# Mutating a minibinder against the bacterial ribonuclease P protein

Target, the protein component of bacterial ribonuclease P: MRFRPEQHLRRQDEIRVVRTEGRRFDARSFTAWWRPIPADPVTPRSLPRACVIASTAAVGNAVHRNRAKRRLRELFRAHQKQLPAQCDYLLIARAAMTQRPFPELEKNFLAACTQISAAVAKLPHG

Starting binder, 78 residues: NEEERKRRLFEEIMREVKESVLKNYPEYSEELIYEVYERMLNDEELAKHFIEEDFEDGPIIPFIILEDLVLSELEDNQ

A model of the two together, with the target as the first chain:
Amino acid sequence: MRFRPEQHLRRQDEIRVVRTEGRRFDARSFTAWWRPIPADPVTPRSLPRACVIASTAAVGNAVHRNRAKRRLRELFRAHQKQLPAQCDYLLIARAAMTQRPFPELEKNFLAACTQISAAVAKLPHG
Amino acid sequence: NEEERKRRLFEEIMREVKESVLKNYPEYSEELIYEVYERMLNDEELAKHFIEEDFEDGPIIPFIILEDLVLSELEDNQ
Repeated sequence: MRFRPEQHLRRQDEIRVVRTEGRRFDARSFTAWWRPIPADPVTPRSLPRACVIASTAAVGNAVHRNRAKRRLRELFRAHQKQLPAQCDYLLIARAAMTQRPFPELEKNFLAACTQISAAVAKLPHG
Repeated sequence: NEEERKRRLFEEIMREVKESVLKNYPEYSEELIYEVYERMLNDEELAKHFIEEDFEDGPIIPFIILEDLVLSELEDNQ
């Protein structure tokens, strides 16, 4: 499973819309914002898009920041099929992303997948 | 000069974060939110990280980072 270039959410206006219109989930080792995207029959989406964010302010230094970013990207890449594909995501690393064992981080990520999927399933038919 | 500009931006974004958290997170007392805001605004190490980190295209990523730090601190004080 790849985290393909077209899955990277990079534009400031698209990131802003996820933050301003999306919903927040505290996954303990990271924060997830998610926003449903209208279907586009011209350019249909089969995979979710994400912006993975880490900062030295949150994790201490550049080495830890790069590790946190890499670990969170790996979790997204490995488990993206468990996330609703018609959503955009912001994934914000916390200090725990560099401090906790990877199996614990994986449990946090899968819990977020479950909760977000449940929330999407409750959205109005329209 | 650049450092001074980035410090003013840090302070401006922190004010925006405070207002956003006050509006969107009523489960925290205003007193606690203000205490966290003031502590972080005056945290020289945080300001240094902000000034030294390269934020490419406008304030949205820095806002998201600082907001998440405020929220994390509020959660730790519950």

The target site has a hydrophobic patch (I15, I53, I92), bordered by arginines (R16, R19, R24, R94) and acidic D26. The binder's fourth helix lays I60, I61, I64 and I65 across this patch, while binder H49 and E53 meet target T56.

All structures and binding outcomes here are computed predictions, not measurements. Each candidate is made from the reference, the best design so far, and compared with it.

## 1. E75->R

Problem: Is the E75->R variant a stronger binder?

Solution: Yes, it is predicted stronger and becomes the reference. In helix 4, E75 forms salt bridges with target R24 and R94 but sits near target D26. Arginine pairs with D26 instead, and binder D68 picks up R24. These gains apparently outweigh placing a positive charge near R94.

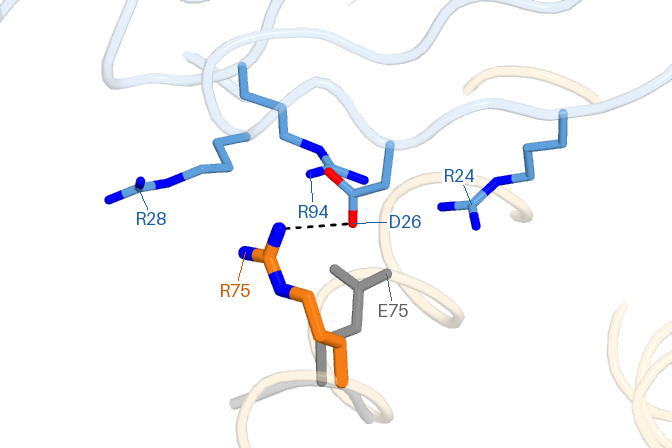
E75->R, with the old side chain gray, the new one orange, and target R24, D26, R28 and R94 blue. These views use one predicted model apiece and draw its polar contacts as dashes; the text follows the consensus of the predictions, so the two can differ.

## 2. F63->N/R75->K

Problem: Is F63->N/R75->K stronger, weaker or unchanged?

Solution: Far weaker, by prediction. Helix 4's F63 only grazes target R19, asparagine makes no lasting contact, and lysine keeps the bridge to target D26. Binder H49 loses its hydrogen bond to target T56, and binder I64 its packing against target I53, but the contacts hardly explain so large a drop.

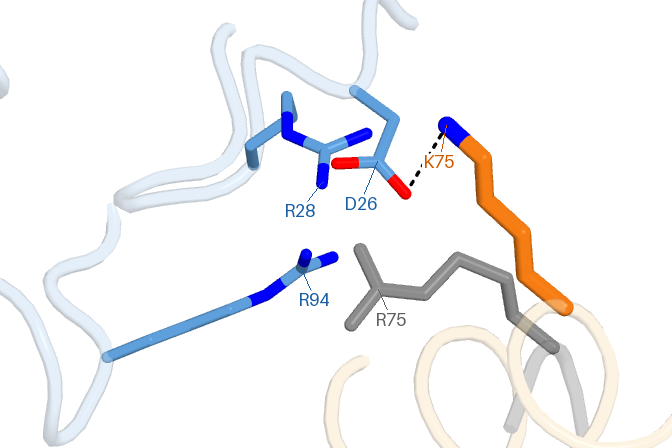
R75->K beside target D26, R28 and R94.

## 3. E53->Y/L71->Q

Problem: Would I regret ordering E53->Y/L71->Q?

Solution: Probably; predicted binding gets much worse. Tyrosine gives up loop residue E53's hydrogen bonds to target T56 and salt bridge to target R65. Glutamine keeps L71's contact with target R24 and adds a hydrogen bond, while binder D68 loses its bridge to R24. Neither mutation can be blamed alone.

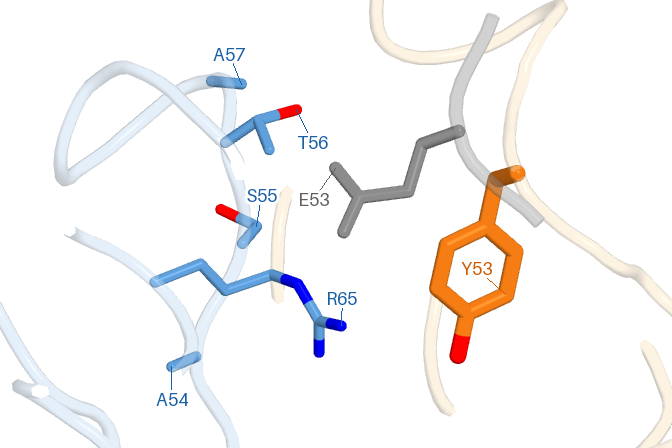
E53->Y beside target S55, T56 and R65.

## 4. S20->E/E53->Q

Problem: Any binding benefit from S20->E/E53->Q?

Solution: No predicted benefit, no harm. In helix 1, E20 turns a slight contact with target R19 into a salt bridge, while Q53 loses the bonds to target T56 and R65. The effects may cancel, or both may be small.

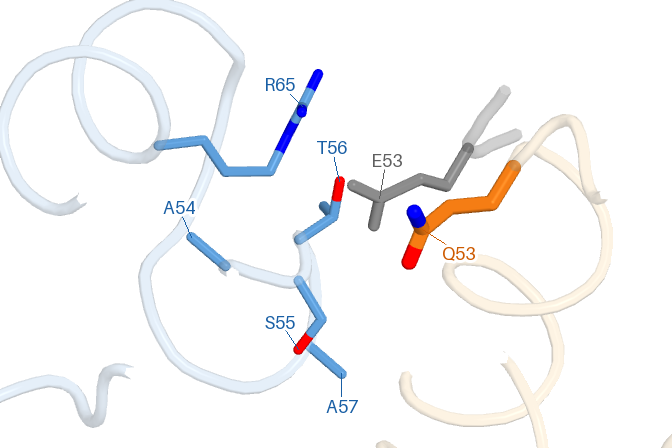
E53->Q beside target S55, T56 and R65.

## 5. F63->M/D68->E

Problem: Does F63->M/D68->E bind more strongly?

Solution: No, it is predicted weaker. Methionine loses F63's faint contact with target R19. In helix 4, the longer E68 adds a hydrogen bond to target W33 but loses the salt bridge to target R94, which hydrogen-bonds to binder S72 instead. That may be a poor trade, though the mutations are not separated.

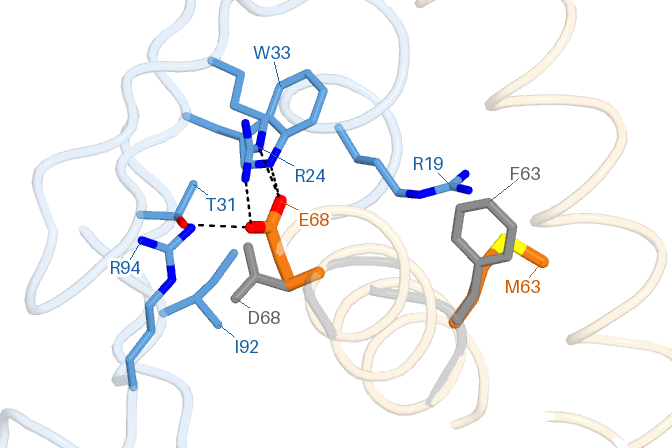
D68->E and F63->M with target R19, R24, T31, W33 and R94.

## 6. N24->E/Y25->F

Problem: Which bin fits N24->E/Y25->F: stronger, weaker or no change?

Solution: Stronger, as modelled, so both mutations join R75 in the reference. Helix 1's N24 has no stable partner, whereas glutamate bridges to target R19. In the adjoining loop, Y25 only brushes target R24 and W33, while phenylalanine, lacking the hydroxyl, settles against both. Either or both could supply the gain.

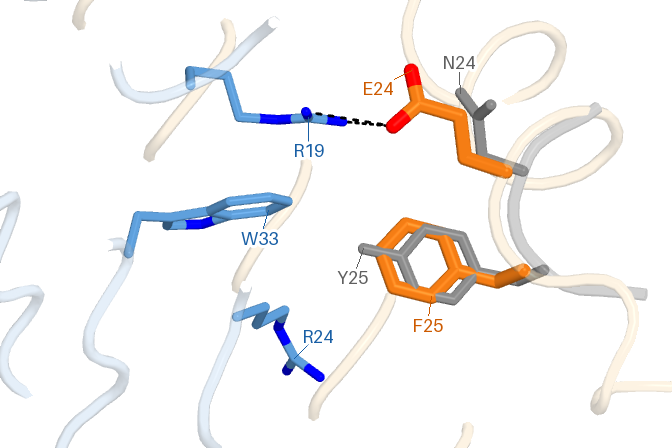
Y25->F and N24->E with target R19, R24 and W33.

## 7. E53->D/R75->E

Problem: Is E53->D/R75->E an order I'd regret?

Solution: Probably; computed binding gets worse. Aspartate keeps the bonds to target T56 and R65. E75 regains bridges to target R24 and R94 but replaces attraction to target D26 with repulsion, the likelier cause given candidate 1.

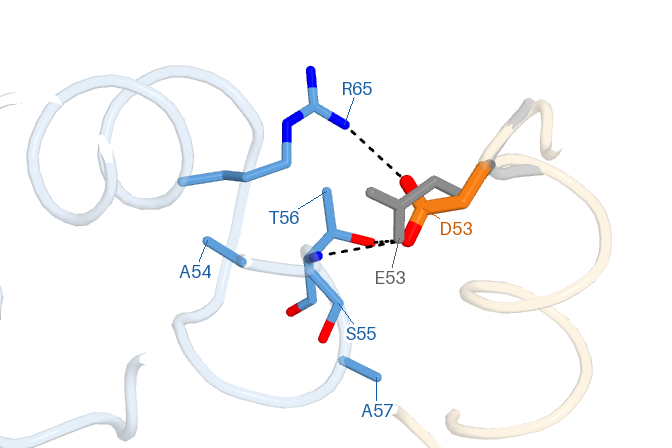
E53->D beside target S55, T56 and R65.

## 8. D57->Q

Problem: Does D57->Q bring any benefit?

Solution: Neither benefit nor harm is predicted. This binder loop residue skims target Q12 as aspartate, and target Q12 and I15 as glutamine, probably too lightly to matter.

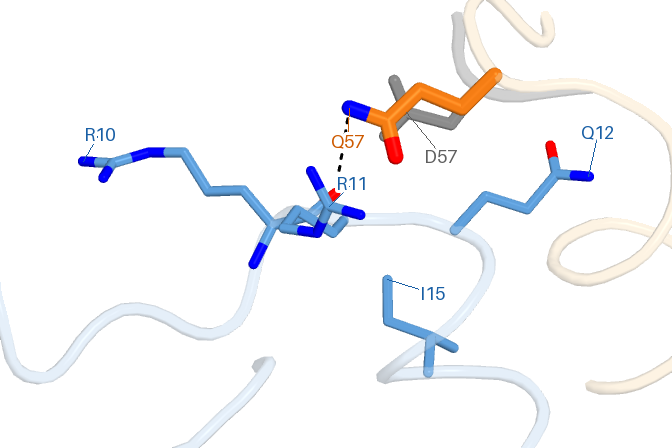
D57->Q near target Q12 and I15.

## 9. E53->D/E56->K

Problem: Is E53->D/E56->K a stronger binder?

Solution: No, it is expected to bind about as well. D53 preserves the bonds to target T56 and R65, and binder loop position 56 finds no lasting partner with either charge. The binder H49 and I64 contacts lost in candidate 2 disappear here too, so their loss alone seems tolerable.

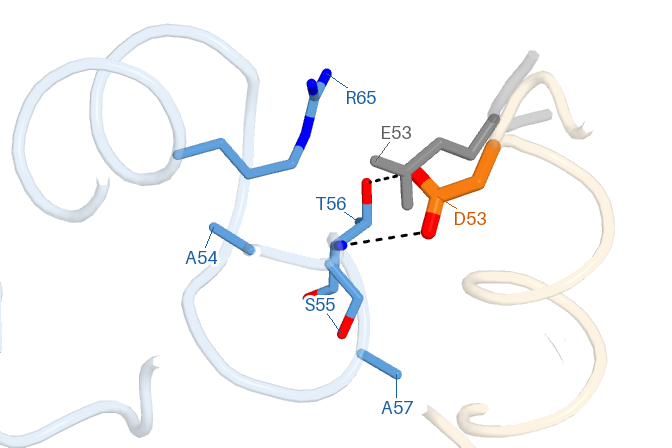
E53->D with target S55, T56 and R65.

## 10. I64->K/E67->D

Problem: Does I64->K/E67->D sort as stronger, weaker or unchanged?

Solution: Far weaker, in the prediction. In the reference, I64 rests against target R19, I53 and I92, and E67 bridges to R19. The candidate cannot be placed reliably, so its contacts are unknown. Burying a charge in the hydrophobic patch is plausibly costly, and the shorter acid may reach R19 less easily.

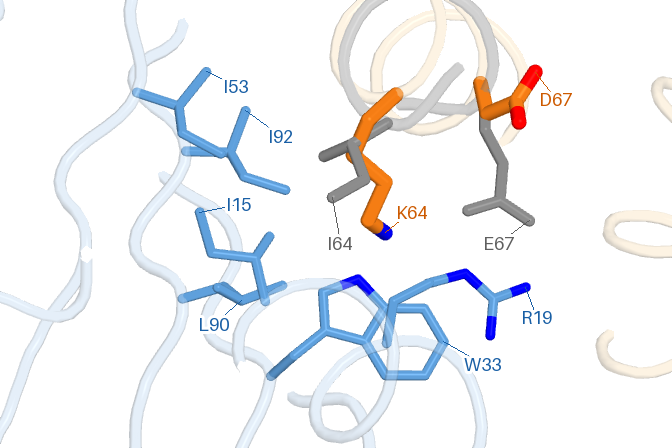
I64->K/E67->D laid onto the reference's pose, with target I15, R19, I53 and I92.

## 11. I60->T

Problem: Binding-wise, would I regret I60->T?

Solution: Not really; predicted binding is about the same. I60 lies against target Q12, I15 and R16. Threonine keeps the latter two and hydrogen-bonds to R16, while binder D57 takes up Q12, perhaps compensating for the smaller side chain.

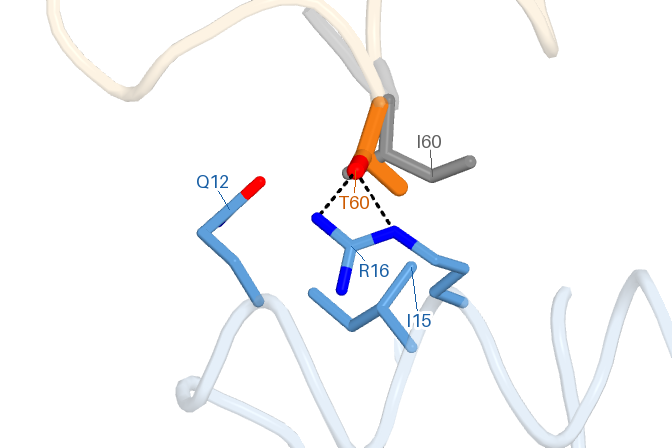
I60->T with target Q12, I15 and R16.

## 12. E53->S

Problem: Is anything gained from E53->S?

Solution: No computed gain, and no loss. Serine drops the bonds to target T56 and R65 and merely grazes T56. Although glutamate's contacts look convincing, they appear to contribute little overall.

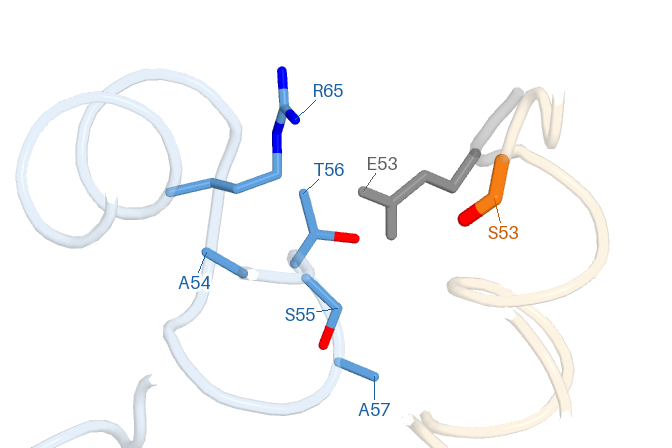
E53->S beside target S55, T56 and R65.

## 13. P62->A

Problem: Does P62->A strengthen binding?

Solution: No, modelled binding stays about level. Neither residue at this helix 4 position engages the target steadily. Binder I64 loses its packing against target I53 without evident cost.

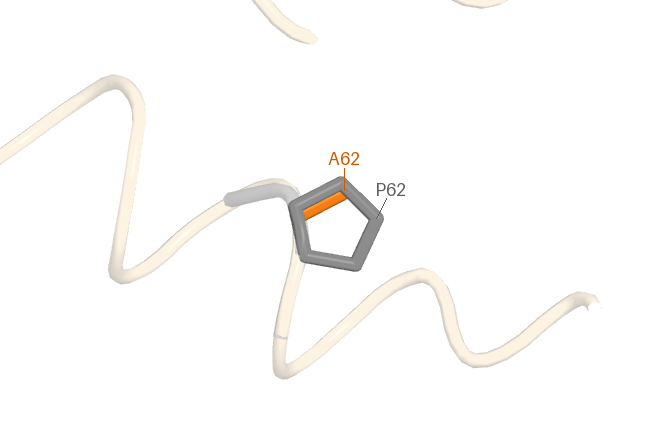
P62->A, with no target residue close enough to draw.

## 14. R75->L

Problem: Where does R75->L belong: stronger, weaker or no change?

Solution: Among the predicted weaker binders. Leucine removes the positive charge near target R28 and R94, but also the salt bridge to target D26, which it scarcely reaches. This single mutation suggests that the bridge is worth more than the repulsion costs.

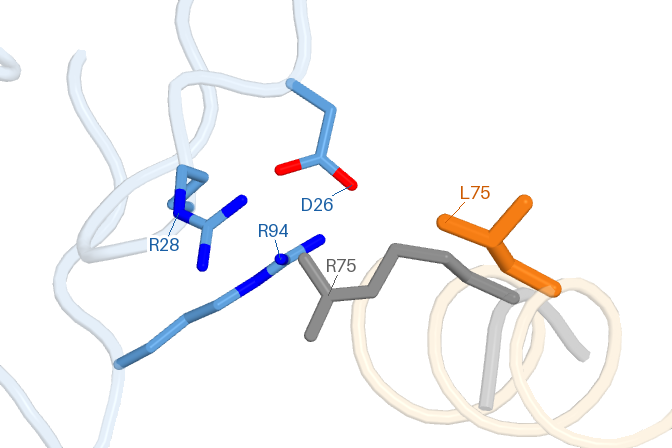
R75->L beside target D26, R28 and R94.

## 15. F25->Y/E67->Q

Problem: Would I be sorry to order F25->Y/E67->Q?

Solution: Probably; binding is expected to weaken. Tyrosine loosens the ring's contact with target R24 and W33. Glutamine reduces E67's salt bridge with target R19 to a hydrogen bond, and binder S20 loses its own bond to R19. Both packing and charge pairing suffer, and their shares are unknown.

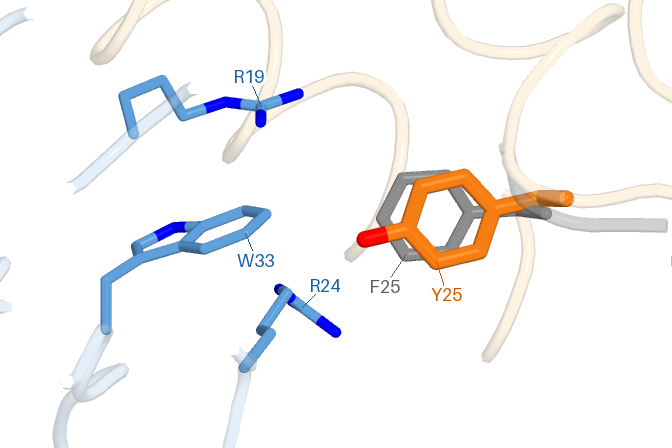
F25->Y with target R19, R24 and W33.

## 16. E53->Q

Problem: Any benefit from E53->Q alone?

Solution: None is predicted, nor any harm. Glutamine gives up the bonds to target T56 and R65, only brushing target S55 and T56. This agrees with the serine result and suggests that S20->E also does little in candidate 4.

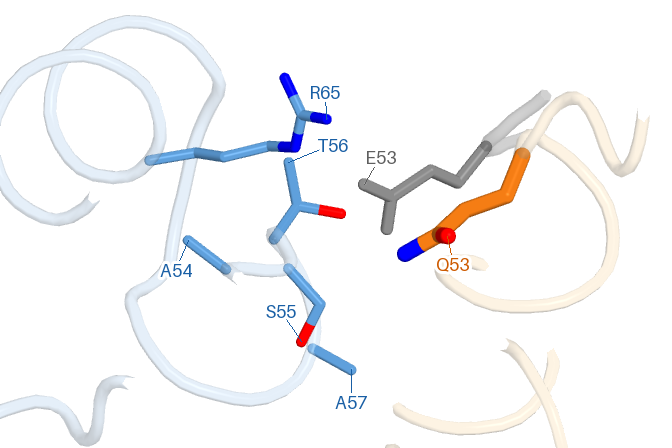
E53->Q with target S55, T56 and R65.

## 17. E53->R/I64->K

Problem: Is E53->R/I64->K a stronger binder?

Solution: No, it is predicted far weaker, with no trustworthy placement from which to read contacts. Arginine replaces an acid that pairs with target R65, and lysine again replaces the isoleucine lying on target I53 and I92. I64->K is the suspect shared with candidate 10, but is never tested alone.

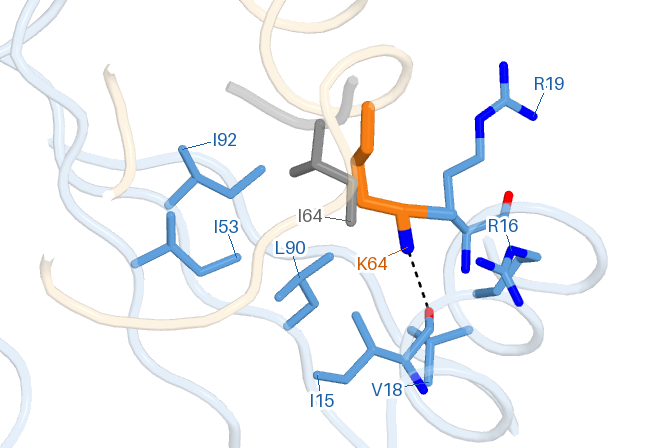
I64->K with target I15, R19, I53 and I92.

## The final design and what the target wants

The best design is candidate 6, carrying N24->E/Y25->F/E75->R, and it is predicted to bind far better than the start.

Final sequence: NEEERKRRLFEEIMREVKESVLKEFPEYSEELIYEVYERMLNDEELAKHFIEEDFEDGPIIPFIILEDLVLSELRDNQ

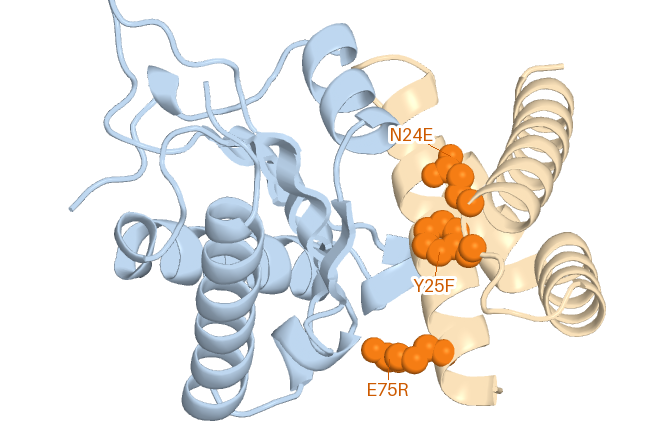
The final complex, with the target pale blue, the binder pale orange and side chains that differ from the start as orange spheres.

The predictions favor a hydrophobic helix face, with binder I61, I64 and I65 covering target I15, I53 and I92. Around it, they favor charges matched to individual partners: binder E24 and E67 for target R19, binder D68 for target R94, and binder R75 for target D26, despite the surrounding arginines. Binder F25 adds packing against target R24 and W33. Of these preferences, only R75 is isolated by single mutations.

Binder positions 57, 60 and 62 tolerate the substitutions tried, and position 53 accepts aspartate, glutamine or serine. The predictions argue against glutamate or leucine at binder position 75. Less certainly, because the evidence comes from paired mutations, they also disfavor lysine at 64, tyrosine or arginine at 53, and replacing F63, E67 or D68.